CheX is a bacterial chemotaxis protein, in this case from Eubacteriales. The site addressed by the antibody Fv was largely helical, with a hydrophobic patch, several acidic side chains and a short adjoining loop.

Target sequence: MANALTEQEFLSISDQALRKITHHMGLVRLFSQQSESSEDMCTVYTTFEGDYQGSLILCMDTEFLLHLAQQVLDANDVTPQDMEDTAKEFFNVLCGNVSAGLHQSAGLSTRFRIPQFRCGPVAPVPEPGRVLFYTSCRQEGLQLIHYPLPLLKAL

Starting antibody: VH: EVQLQQSGPGLVKPSQTLSLTCAISGDSVSNRYIRWNWIRQSPSRGLEWLGRTFYFSSWRNDYAVSVKSRITINPDTSKNQFSLQLNSVTPEDTAVYYCARAPGPSFEGGGKSGIDVWGQGTMVTVSS VL: QAVVTQPASVSGSPGQSITISCTGTSSDVGGGLIISWYQQHPGKAPKLIIYEDSKRPSGISYRFSGSKSGNTASLTISGLQAEDEANYYCSSRQFGISFGGGTKVTVL

A model of the two together, with the target as the first chain:
């Protein structure tokens, strides 16, 4: 059973890290608002372990991920492998910031599994986790999903 | 402190291959946040970017269109170096050649940066 | 590749301010060129003095400042000194690096 304060800190840290990273990459700004989901989505996810055990799932419009990869590689033509690699690195940095934030704010020592990636419609997570919805300045949708338990199966 | 040390011959005959090496100290050629460049400078063309190599999940090479058919840039992780090979040279390839370090985009912060470290330069003359 | 254009020369007296322009011939949709500036003394490699349009690397005098408006970037050298006499190059990043032709600064 996760501490409610720790979950609130987890969500706040995750939201701040996501906005910071996207701002650094010149994606201007993410807005807290629900957009219409594209059926063309990519998902990257992991489970945290140690003093806090929960899962973080990031779902992105494929167009958002395409633009992110183009910026990272300074190239117009990127491959699906480039997009997967970008998503995993982006998420790895996000999770590192979340882990560091949990330590700084609450003294919790955590680690996370190697990020996993899939494309396709957003998979339903068992039992409602907390979901944060975002839209980019290009109307590209993102969802950040917190599930308070370890993920036992691939999504 | 990062330093770049160039080596290679300064005289190359026409139609041969120009080959230079850049040794890196204070950083790694596989640093995923760095782009490793070759640039040349001549009176007639000024500063001219030739290409780069960098590691981001895999190795990537980007080359200037003007030399793309003749150029190869290779990293060597065991020696912490990267090289330039330019095939079929002509006297128009006579220039001072520089290797150069340029930070790229990073999810940890920092935007794209200019070239913050240059090698000492190698004058290469292409002549019979 | 993008083409950036600089004046061939600029001169000033010690203590004055001078400005070097760097103009792109086109810009992409949704962004401007990201401009860096380099100083090169004879016989030496170029040295980065401004990056990301207006940022100074550690160790670069505050007398050097960069700005950008539209398709034109500017390098300003205030309090001109004899050692500022050098060639100055702007560069843009767009699928590689494109350099301007350079500007010779003369201190009178």
């Amino acid at each position: 059973m996760a501490n409610a304060l720790t979950e609130q800190e987890f969500l706040s840290i995750s939201d701040q890290a996501l906005r910071k990273i996207t701002h650094h990459m010149g994606l201007v700004r993410l807005f807290s608002q629900q957009s219409e989901s594209s059926e063309d989505m990519c998902t990257v996810y992991t489970t945290f372990e140690g003093d806090y055990q929960g899962s973080l799932i990031l779902c992105m419009d494929t167009e958002f991920l395409l633009h992110l990869a183009q910026q990272v590689l300074d190239a117009n033509d990127v491959t699906p492998q480039d997009m997967e690699d970008t998503a995993k690195e982006f998420f790895n940095v996000l999770c590192g910031n979340v882990s560091a934030g949990l330590h700084q704010s609450a003294g919790l020592s955590t680690r996370f599994r190697i990020p996993q990636f899939r494309c396709g419609p957003v998979a339903p997570v068992p039992e409602p986790g907390r979901v944060l919805f975002y839209t980019s300045c290009r109307q590209e949708g993102l969802q950040l999903i917190h599930y308070p338990l370890p993920l036992l199966k691939a999504l | 402190e990062v330093q770049l040390q160039q080596s290679g011959p300064g005289l190359v005959k026409p139609s041969q291959t120009l080959s230079l090496t850049c040794a890196i100290s204070g950083d790694s050629v596989s640093n995923r946040y760095i782009r490793w460049n070759w640039i040349r400078q001549s009176p007639s063309r000024g500063l001219e970017w030739l290409g780069r190599t960098f590691y981001f999940s895999s190795w990537r090479n980007d080359y200037a269109v003007s030399v793309k058919s003749r150029i190869t840039i290779n990293p060597d992780t065991s020696k912490n170096q990267f090289s330039l090979q330019l095939n079929s040279v002509t006297p128009e390839d006579t220039a001072v050649y520089y290797c150069a370090r340029a930070p790229g985009p990073s999810f940890e912060g920092g935007g794209k940066s200019g070239i913050d470290v240059w090698g000492q330069g190698t004058m290469v003359t292409v002549s019979s | 590749q993008a083409v950036v254009t600089q004046p061939a020369s600029v001169s000033g007296s010690p203590g004055q301010s001078i400005t070097i322009s760097c103009t792109g011939t086109s810009s992409d949709v949704g962004g401007g060129l990201i401009i860096s500036w380099y100083q090169q003394h004879p016989g030496k490699a170029p040295k980065l003095i401004i990056y990301e349009d207006s940022k100074r690397p550690s160790g670069i005098s505050y007398r050097f400042s960069g700005s950008k408006s539209g398709n034109t970037a500017s390098l300003t050298i205030s309090g001109l000194q004899a050692e500022d006499e050098a060639n100055y190059y702007c560069s843009s990043r767009q699928f590689g690096i494109s350099f301007g032709g350079g500007t010779k600064v003369t201190v009178l």

All structures and binding effects described here were computed, not measured. Numbering runs sequentially along each chain. Antibody residues are marked heavy or light, and unmarked residues belong to CheX. The template was the best design so far, initially the starting antibody.

## Variant 1: two CDR-H3 positions

Heavy P105A replaced a proline lying against Met25 and Val72, and heavy K112R a lysine salt-bridged to Asp74. Predicted binding was essentially unchanged, so the template stayed. Arginine preserved the bridge, while alanine kept Met25 but gave up Val72, apparently at little net cost.

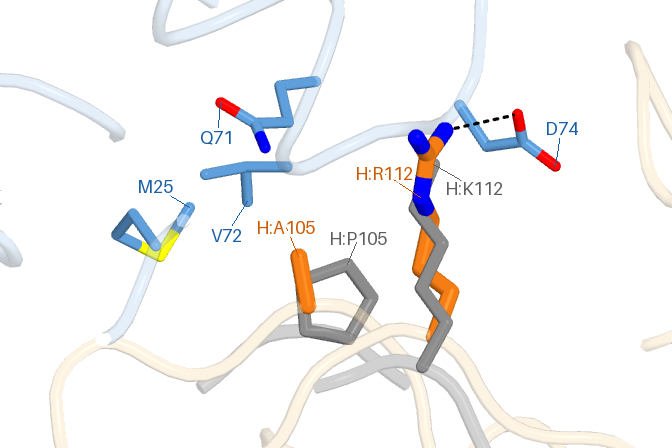
Heavy P105A and K112R are shown near Met25, Gln71, Val72 and Asp74, with old side chains gray, new ones orange and target residues blue. These views use one predicted model apiece and draw its polar contacts as dashes; the text goes by what most predictions agree on, which may be fewer bonds.

## Variant 2: arginine at heavy 54

Heavy F54R put a charge where a phenyl ring had rested on Leu73. The result was a predicted loss. Arginine still reached Leu73 and hydrogen-bonded to the Val72 backbone, but heavy Phe56 lost Leu73 and heavy Phe107 lost Leu68. The new bond probably could not repay the disturbed packing.

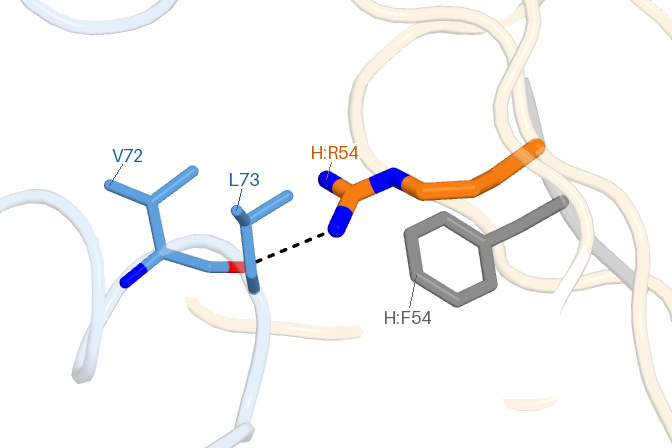
Heavy F54R is shown beside Val72 and Leu73.

## Variant 3: CDR-H1 and CDR-L3

Heavy R32K altered a salt-bridge partner of Glu89, and light F95N removed a ring from Ala75 and Asn76. Together they gave a predicted gain and became the template. Lysine retained the bridge, asparagine only grazed the target loop, and heavy Lys112 lost its bridge to Asp74. These contacts do not explain the gain.

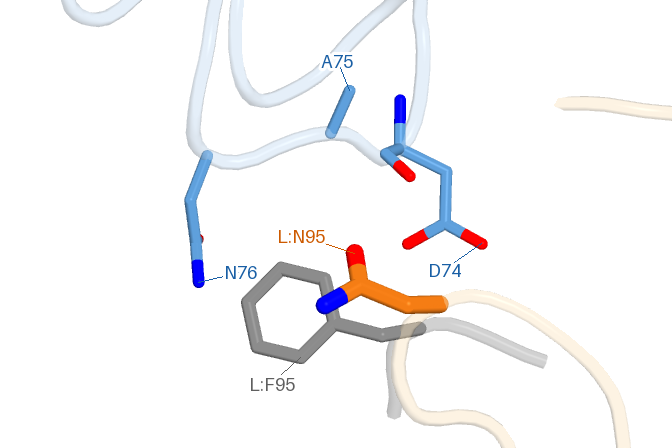
Light F95N is shown with Asp74, Ala75 and Asn76.

## Variant 4: aliphatic side chains

Heavy F56I, F107I and K112M came together. Heavy Phe56 had covered Val72, Leu73, Asp85, Thr86 and Glu89. Heavy Phe107 had sat among Ile21, Met25, Leu68, Val72, Thr86, Glu89, Phe90 and Val93, while the lysine had no stable partner.

A predicted loss followed, with a different binding pose. Heavy Ile56 merely brushed Leu73, heavy Ile107 kept only Val72 and Glu89, and the methionine skimmed Gln71. Short, branched side chains probably could not fill the space the rings had occupied.

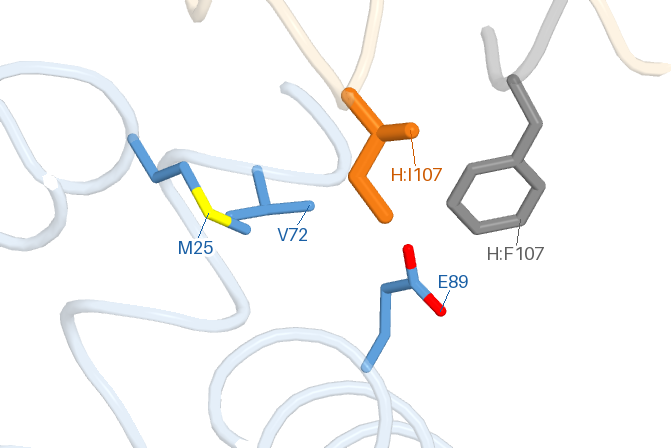
Heavy F107I is shown near Met25, Val72 and Glu89, with the old binder superimposed on the new pose.

## Variant 5: tyrosine and methionine

Heavy F56Y and F107M changed the same two rings on the hydrophobic patch. This too was a predicted loss. The antibody shifted, leaving tyrosine on Leu73 alone and methionine scarcely reaching Glu89. Heavy Arg35 found new polar contacts at Leu73 and Asp74, but heavy Lys32 lost its bridge to Glu89. Those new bonds seemingly could not replace the buried nonpolar surface.

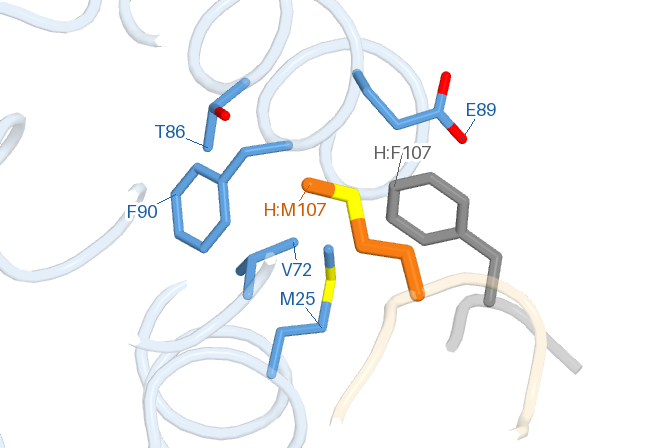
Heavy F107M is shown with Met25, Val72, Thr86, Glu89 and Phe90, the old binder overlaid on the new pose.

## Variant 6: CDR-H2 and CDR-H3

Heavy S57R changed a serine against Asp85, heavy S106P one grazing Met25, and heavy F107Y the ring within the patch. The combination produced a predicted loss. Although arginine bridged Asp82 and Asp85, the pose moved and neither proline nor tyrosine held a lasting contact. A hydroxyl is costly to bury among nonpolar residues, but proline could also have reshaped the loop.

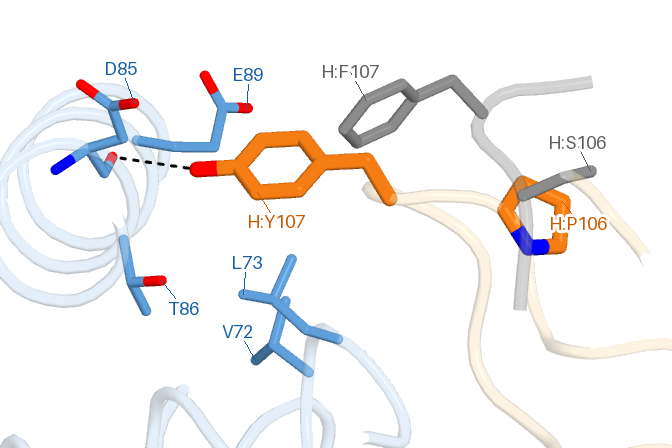
Heavy F107Y and S106P are shown with Val72, Leu73, Asp85, Thr86 and Glu89, the old binder overlaid on the new pose.

## Variant 7: tyrosine at heavy 56

Heavy F56Y, now alone, added a hydroxyl to the ring spanning Val72, Leu73, Asp85, Thr86 and Glu89. That sufficed for a predicted loss. Tyrosine retained only Val72 and Leu73, although heavy Ser57 gained a hydrogen bond to Asp85. The hydroxyl probably kept the ring from seating against the helix carrying Thr86.

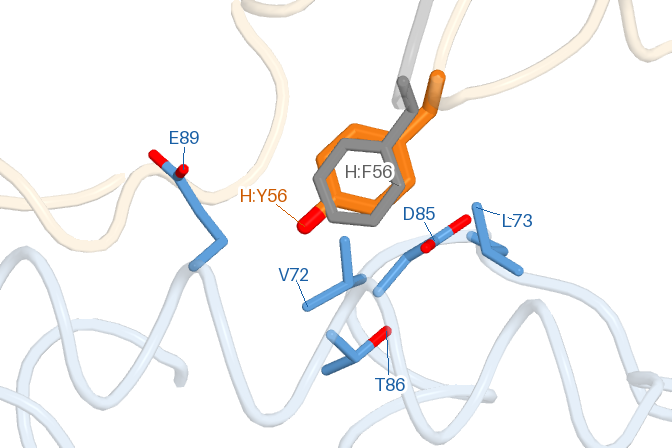
Heavy F56Y is shown among Val72, Leu73, Asp85, Thr86 and Glu89.

## Variant 8: around Asp74

Heavy R52I replaced an arginine bridged to Asp74, and light N95Y enlarged a residue that grazed Asp74, Ala75 and Asn76. The pair came out as a predicted loss. Tyrosine lay against all three loop residues and Gln70, but isoleucine hardly reached Asp74, and heavy Phe107 lost Ile21 and Met25. The missing bridge or the loosened packing may have been responsible, even though heavy Arg35 picked up Asp74.

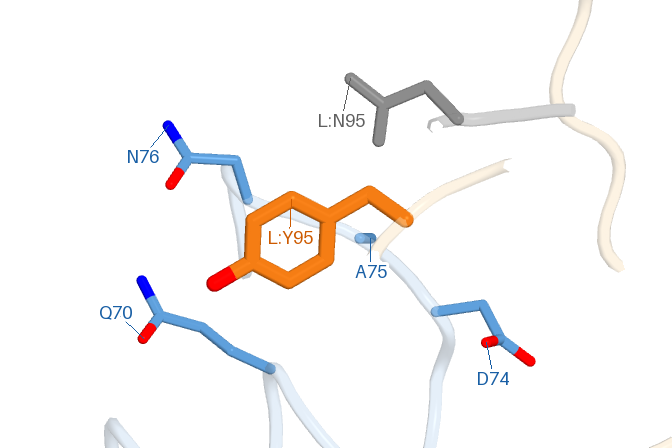
Light N95Y is shown near Gln70, Asp74, Ala75 and Asn76.

## Variant 9: peripheral charges

Heavy K112R, light L33D and light Q94R changed residues that had no persistent contact with CheX. A predicted gain made this variant the template. Light Arg94 lay against Asn76 and hydrogen-bonded to it, heavy Arg112 brushed Gln71, and light Asp33 remained clear of the target. Heavy Pro105 gained Met25, while heavy Arg52 lost its Asp74 bridge. The Asn76 contact is a plausible cause, but it was not isolated.

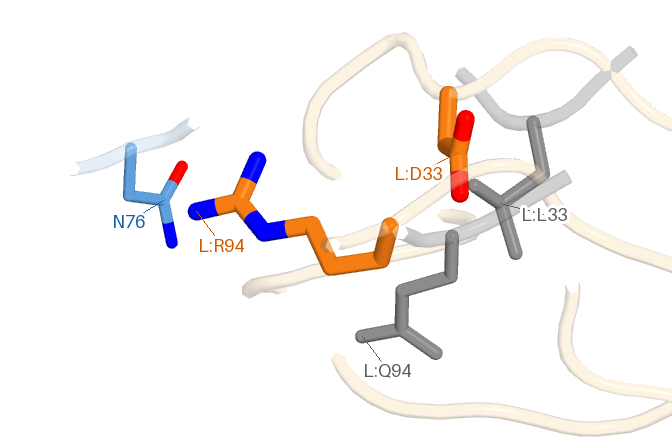
Light Q94R and L33D are shown with Asn76.

## Variant 10: methionine at heavy 106

Heavy S106M lengthened the side chain that just reached Met25. It brought a predicted loss. Methionine settled onto Met25, Val72 and Glu89, but the pose shifted and heavy Phe107 lost Ile21, Met25 and Leu68. Despite new backbone hydrogen bonds from heavy Arg112, competition between methionine and its aromatic neighbour seems to have been a poor trade.

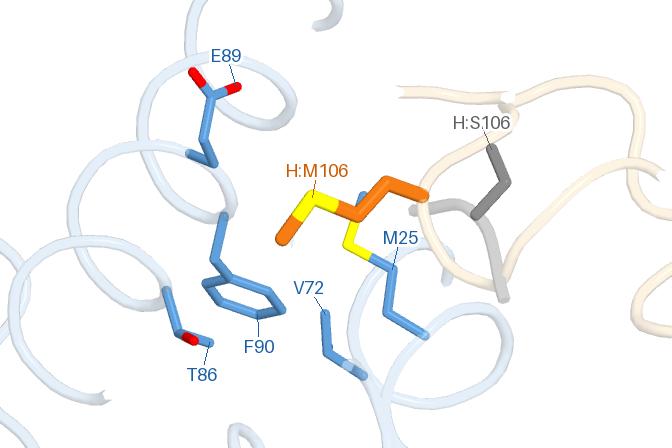
Heavy S106M is shown near Met25, Val72, Thr86, Glu89 and Phe90.

## Variant 11: arginine at heavy 58

Heavy S58R replaced a serine with no regular partner on CheX. This single mutation yielded a predicted gain and was carried forward. Arginine formed salt bridges with Asp82 and Asp85 without displacing other contacts. Its length and charge probably let it reach this acidic edge while the hydrophobic centre stayed seated.

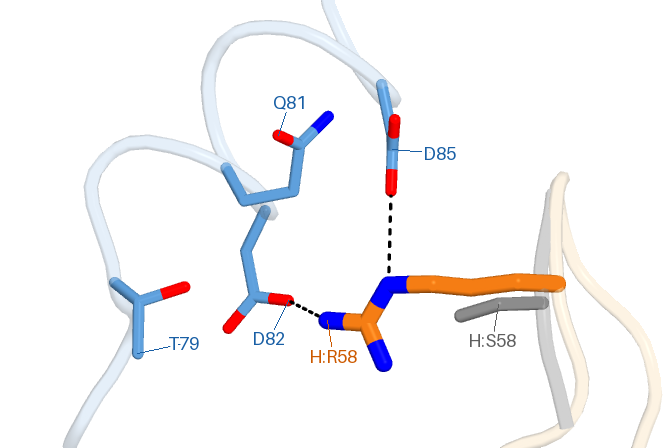
Heavy S58R is shown with Thr79, Gln81, Asp82 and Asp85.

## Variant 12: arginine at heavy 109

Heavy G109R added a long side chain where glycine had lightly touched His24. The predicted effect was neutral, and the template was retained. Arginine likewise only skimmed His24, while heavy Phe107 regained Thr86. With no salt bridge formed, the charge presumably had little to offer.

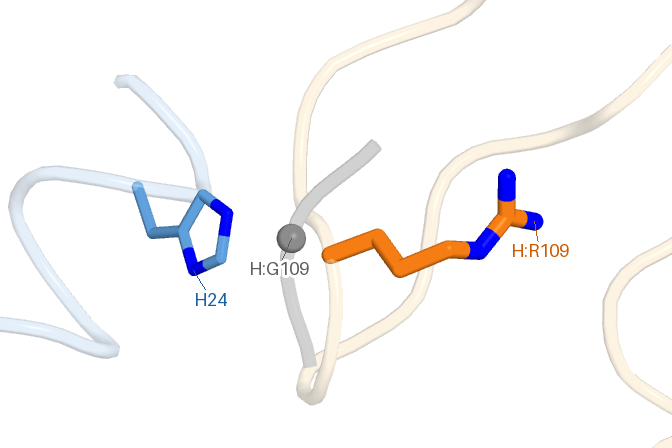
Heavy G109R is shown beside His24.

## Variant 13: three loops

Heavy R35H replaced a hydrogen-bond donor to the Val72 backbone, heavy G111P a glycine without lasting contacts, and light N95Y an asparagine brushing Asp74 and Asn76. The outcome was a predicted gain, and all three entered the template.

Tyrosine lay along Asp74, Ala75 and Asn76, its backbone hydrogen-bonding to Asp74. Neither histidine nor proline engaged CheX. Heavy Tyr33 gained packing against Val72 and heavy Pro105 against Gln71, although light Arg93 lost a bridge to Asp74. Unlike in variant 8, the tyrosine arrived with heavy Arg52 intact. That may have mattered, but so may changes in loop shape from the other mutations.

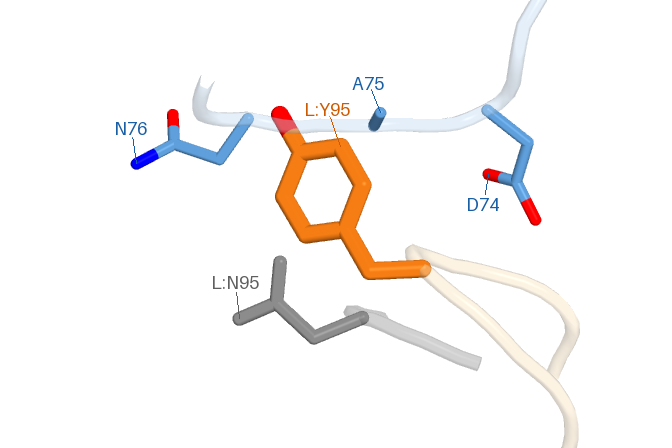
Light N95Y is shown alongside Asp74, Ala75 and Asn76.

## Variant 14: closely related side chains

Heavy R58K changed the partner of Asp82 and Asp85, heavy F107Y the ring in the hydrophobic patch, and light Y95F the ring on the target loop. The predicted loss was large. Light Phe95 preserved the loop contacts, but lysine scarcely reached Asp82, and heavy Tyr107 left the patch, making only a backbone hydrogen bond to His24. The heavy mutations are therefore the likelier causes.

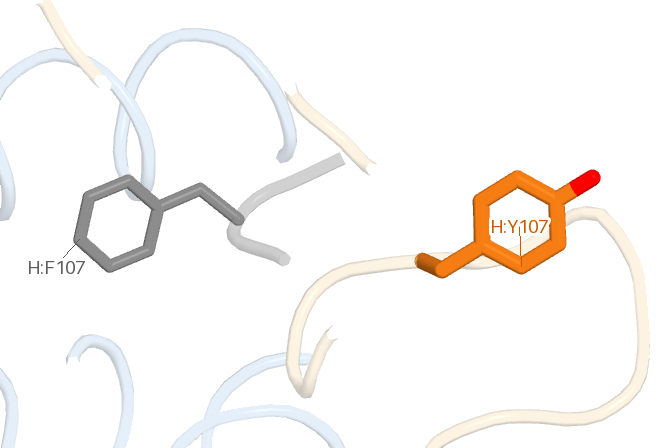
Heavy F107Y is shown with the old binder overlaid on the new pose and no target residue near enough to draw.

## Variant 15: proline and leucine

Heavy F54P removed the ring on Leu73, and heavy F107L shrank the one within the patch. A large predicted loss resulted. Proline made no stable contact, and leucine stayed in the patch but no longer reached Ile21, Leu68 or Thr86. Heavy Tyr33 also lost Val72. Incomplete filling and a constrained CDR-H2 backbone could both have contributed.

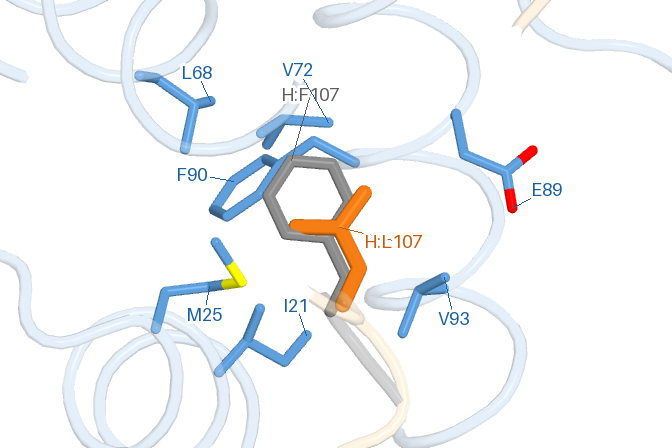
Heavy F107L is shown among Ile21, Met25, Leu68, Val72, Glu89, Phe90 and Val93.

## The resulting design

Variant 13 was the best overall, with a confidently modelled interface and a large predicted gain over the start. It carried heavy R32K, R35H, S58R, G111P and K112R, with light L33D, Q94R and F95Y.

Final antibody: VH: EVQLQQSGPGLVKPSQTLSLTCAISGDSVSNKYIHWNWIRQSPSRGLEWLGRTFYFSRWRNDYAVSVKSRITINPDTSKNQFSLQLNSVTPEDTAVYYCARAPGPSFEGGPRSGIDVWGQGTMVTVSS VL: QAVVTQPASVSGSPGQSITISCTGTSSDVGGGDIISWYQQHPGKAPKLIIYEDSKRPSGISYRFSGSKSGNTASLTISGLQAEDEANYYCSSRRYGISFGGGTKVTVL

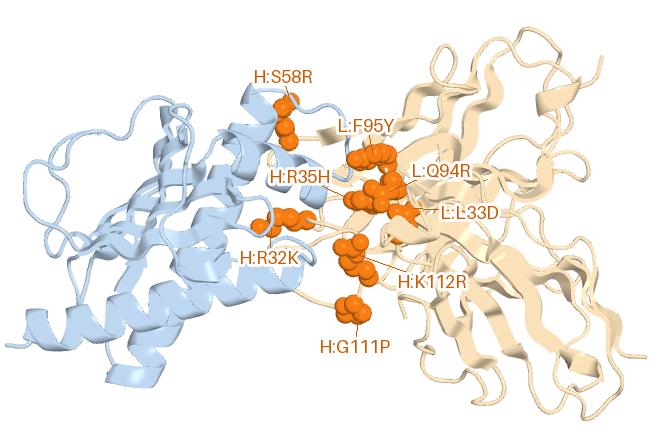
The final complex is shown with CheX pale blue, the antibody pale orange and side chains that differ from the start as orange spheres.

## What CheX asked of a binder

The predictions favored a core of phenylalanines: heavy Phe107 in the patch formed by Ile21, Met25, Leu68, Val72, Phe90 and Val93, heavy Phe56 spanning Val72, Leu73 and Thr86, and heavy Phe54 on Leu73. Every variant that replaced one was a predicted loss, although heavy Phe107 was never mutated alone.

Around that core they favored positive side chains within reach of carboxylates: heavy Lys32 at Glu89, assisted by a hydrogen bond from heavy Tyr33, heavy Arg52 at Asp74, and heavy Arg58 and heavy Arg60 at Asp82 and Asp85. Light position 95 seemed more tolerant, ending with tyrosine along the target loop.

The predictions argued against adding hydroxyls to the core rings, shrinking them, or crowding them with a bulky neighbour. New polar contacts were best placed at the rim, where they left the hydrophobic core seated.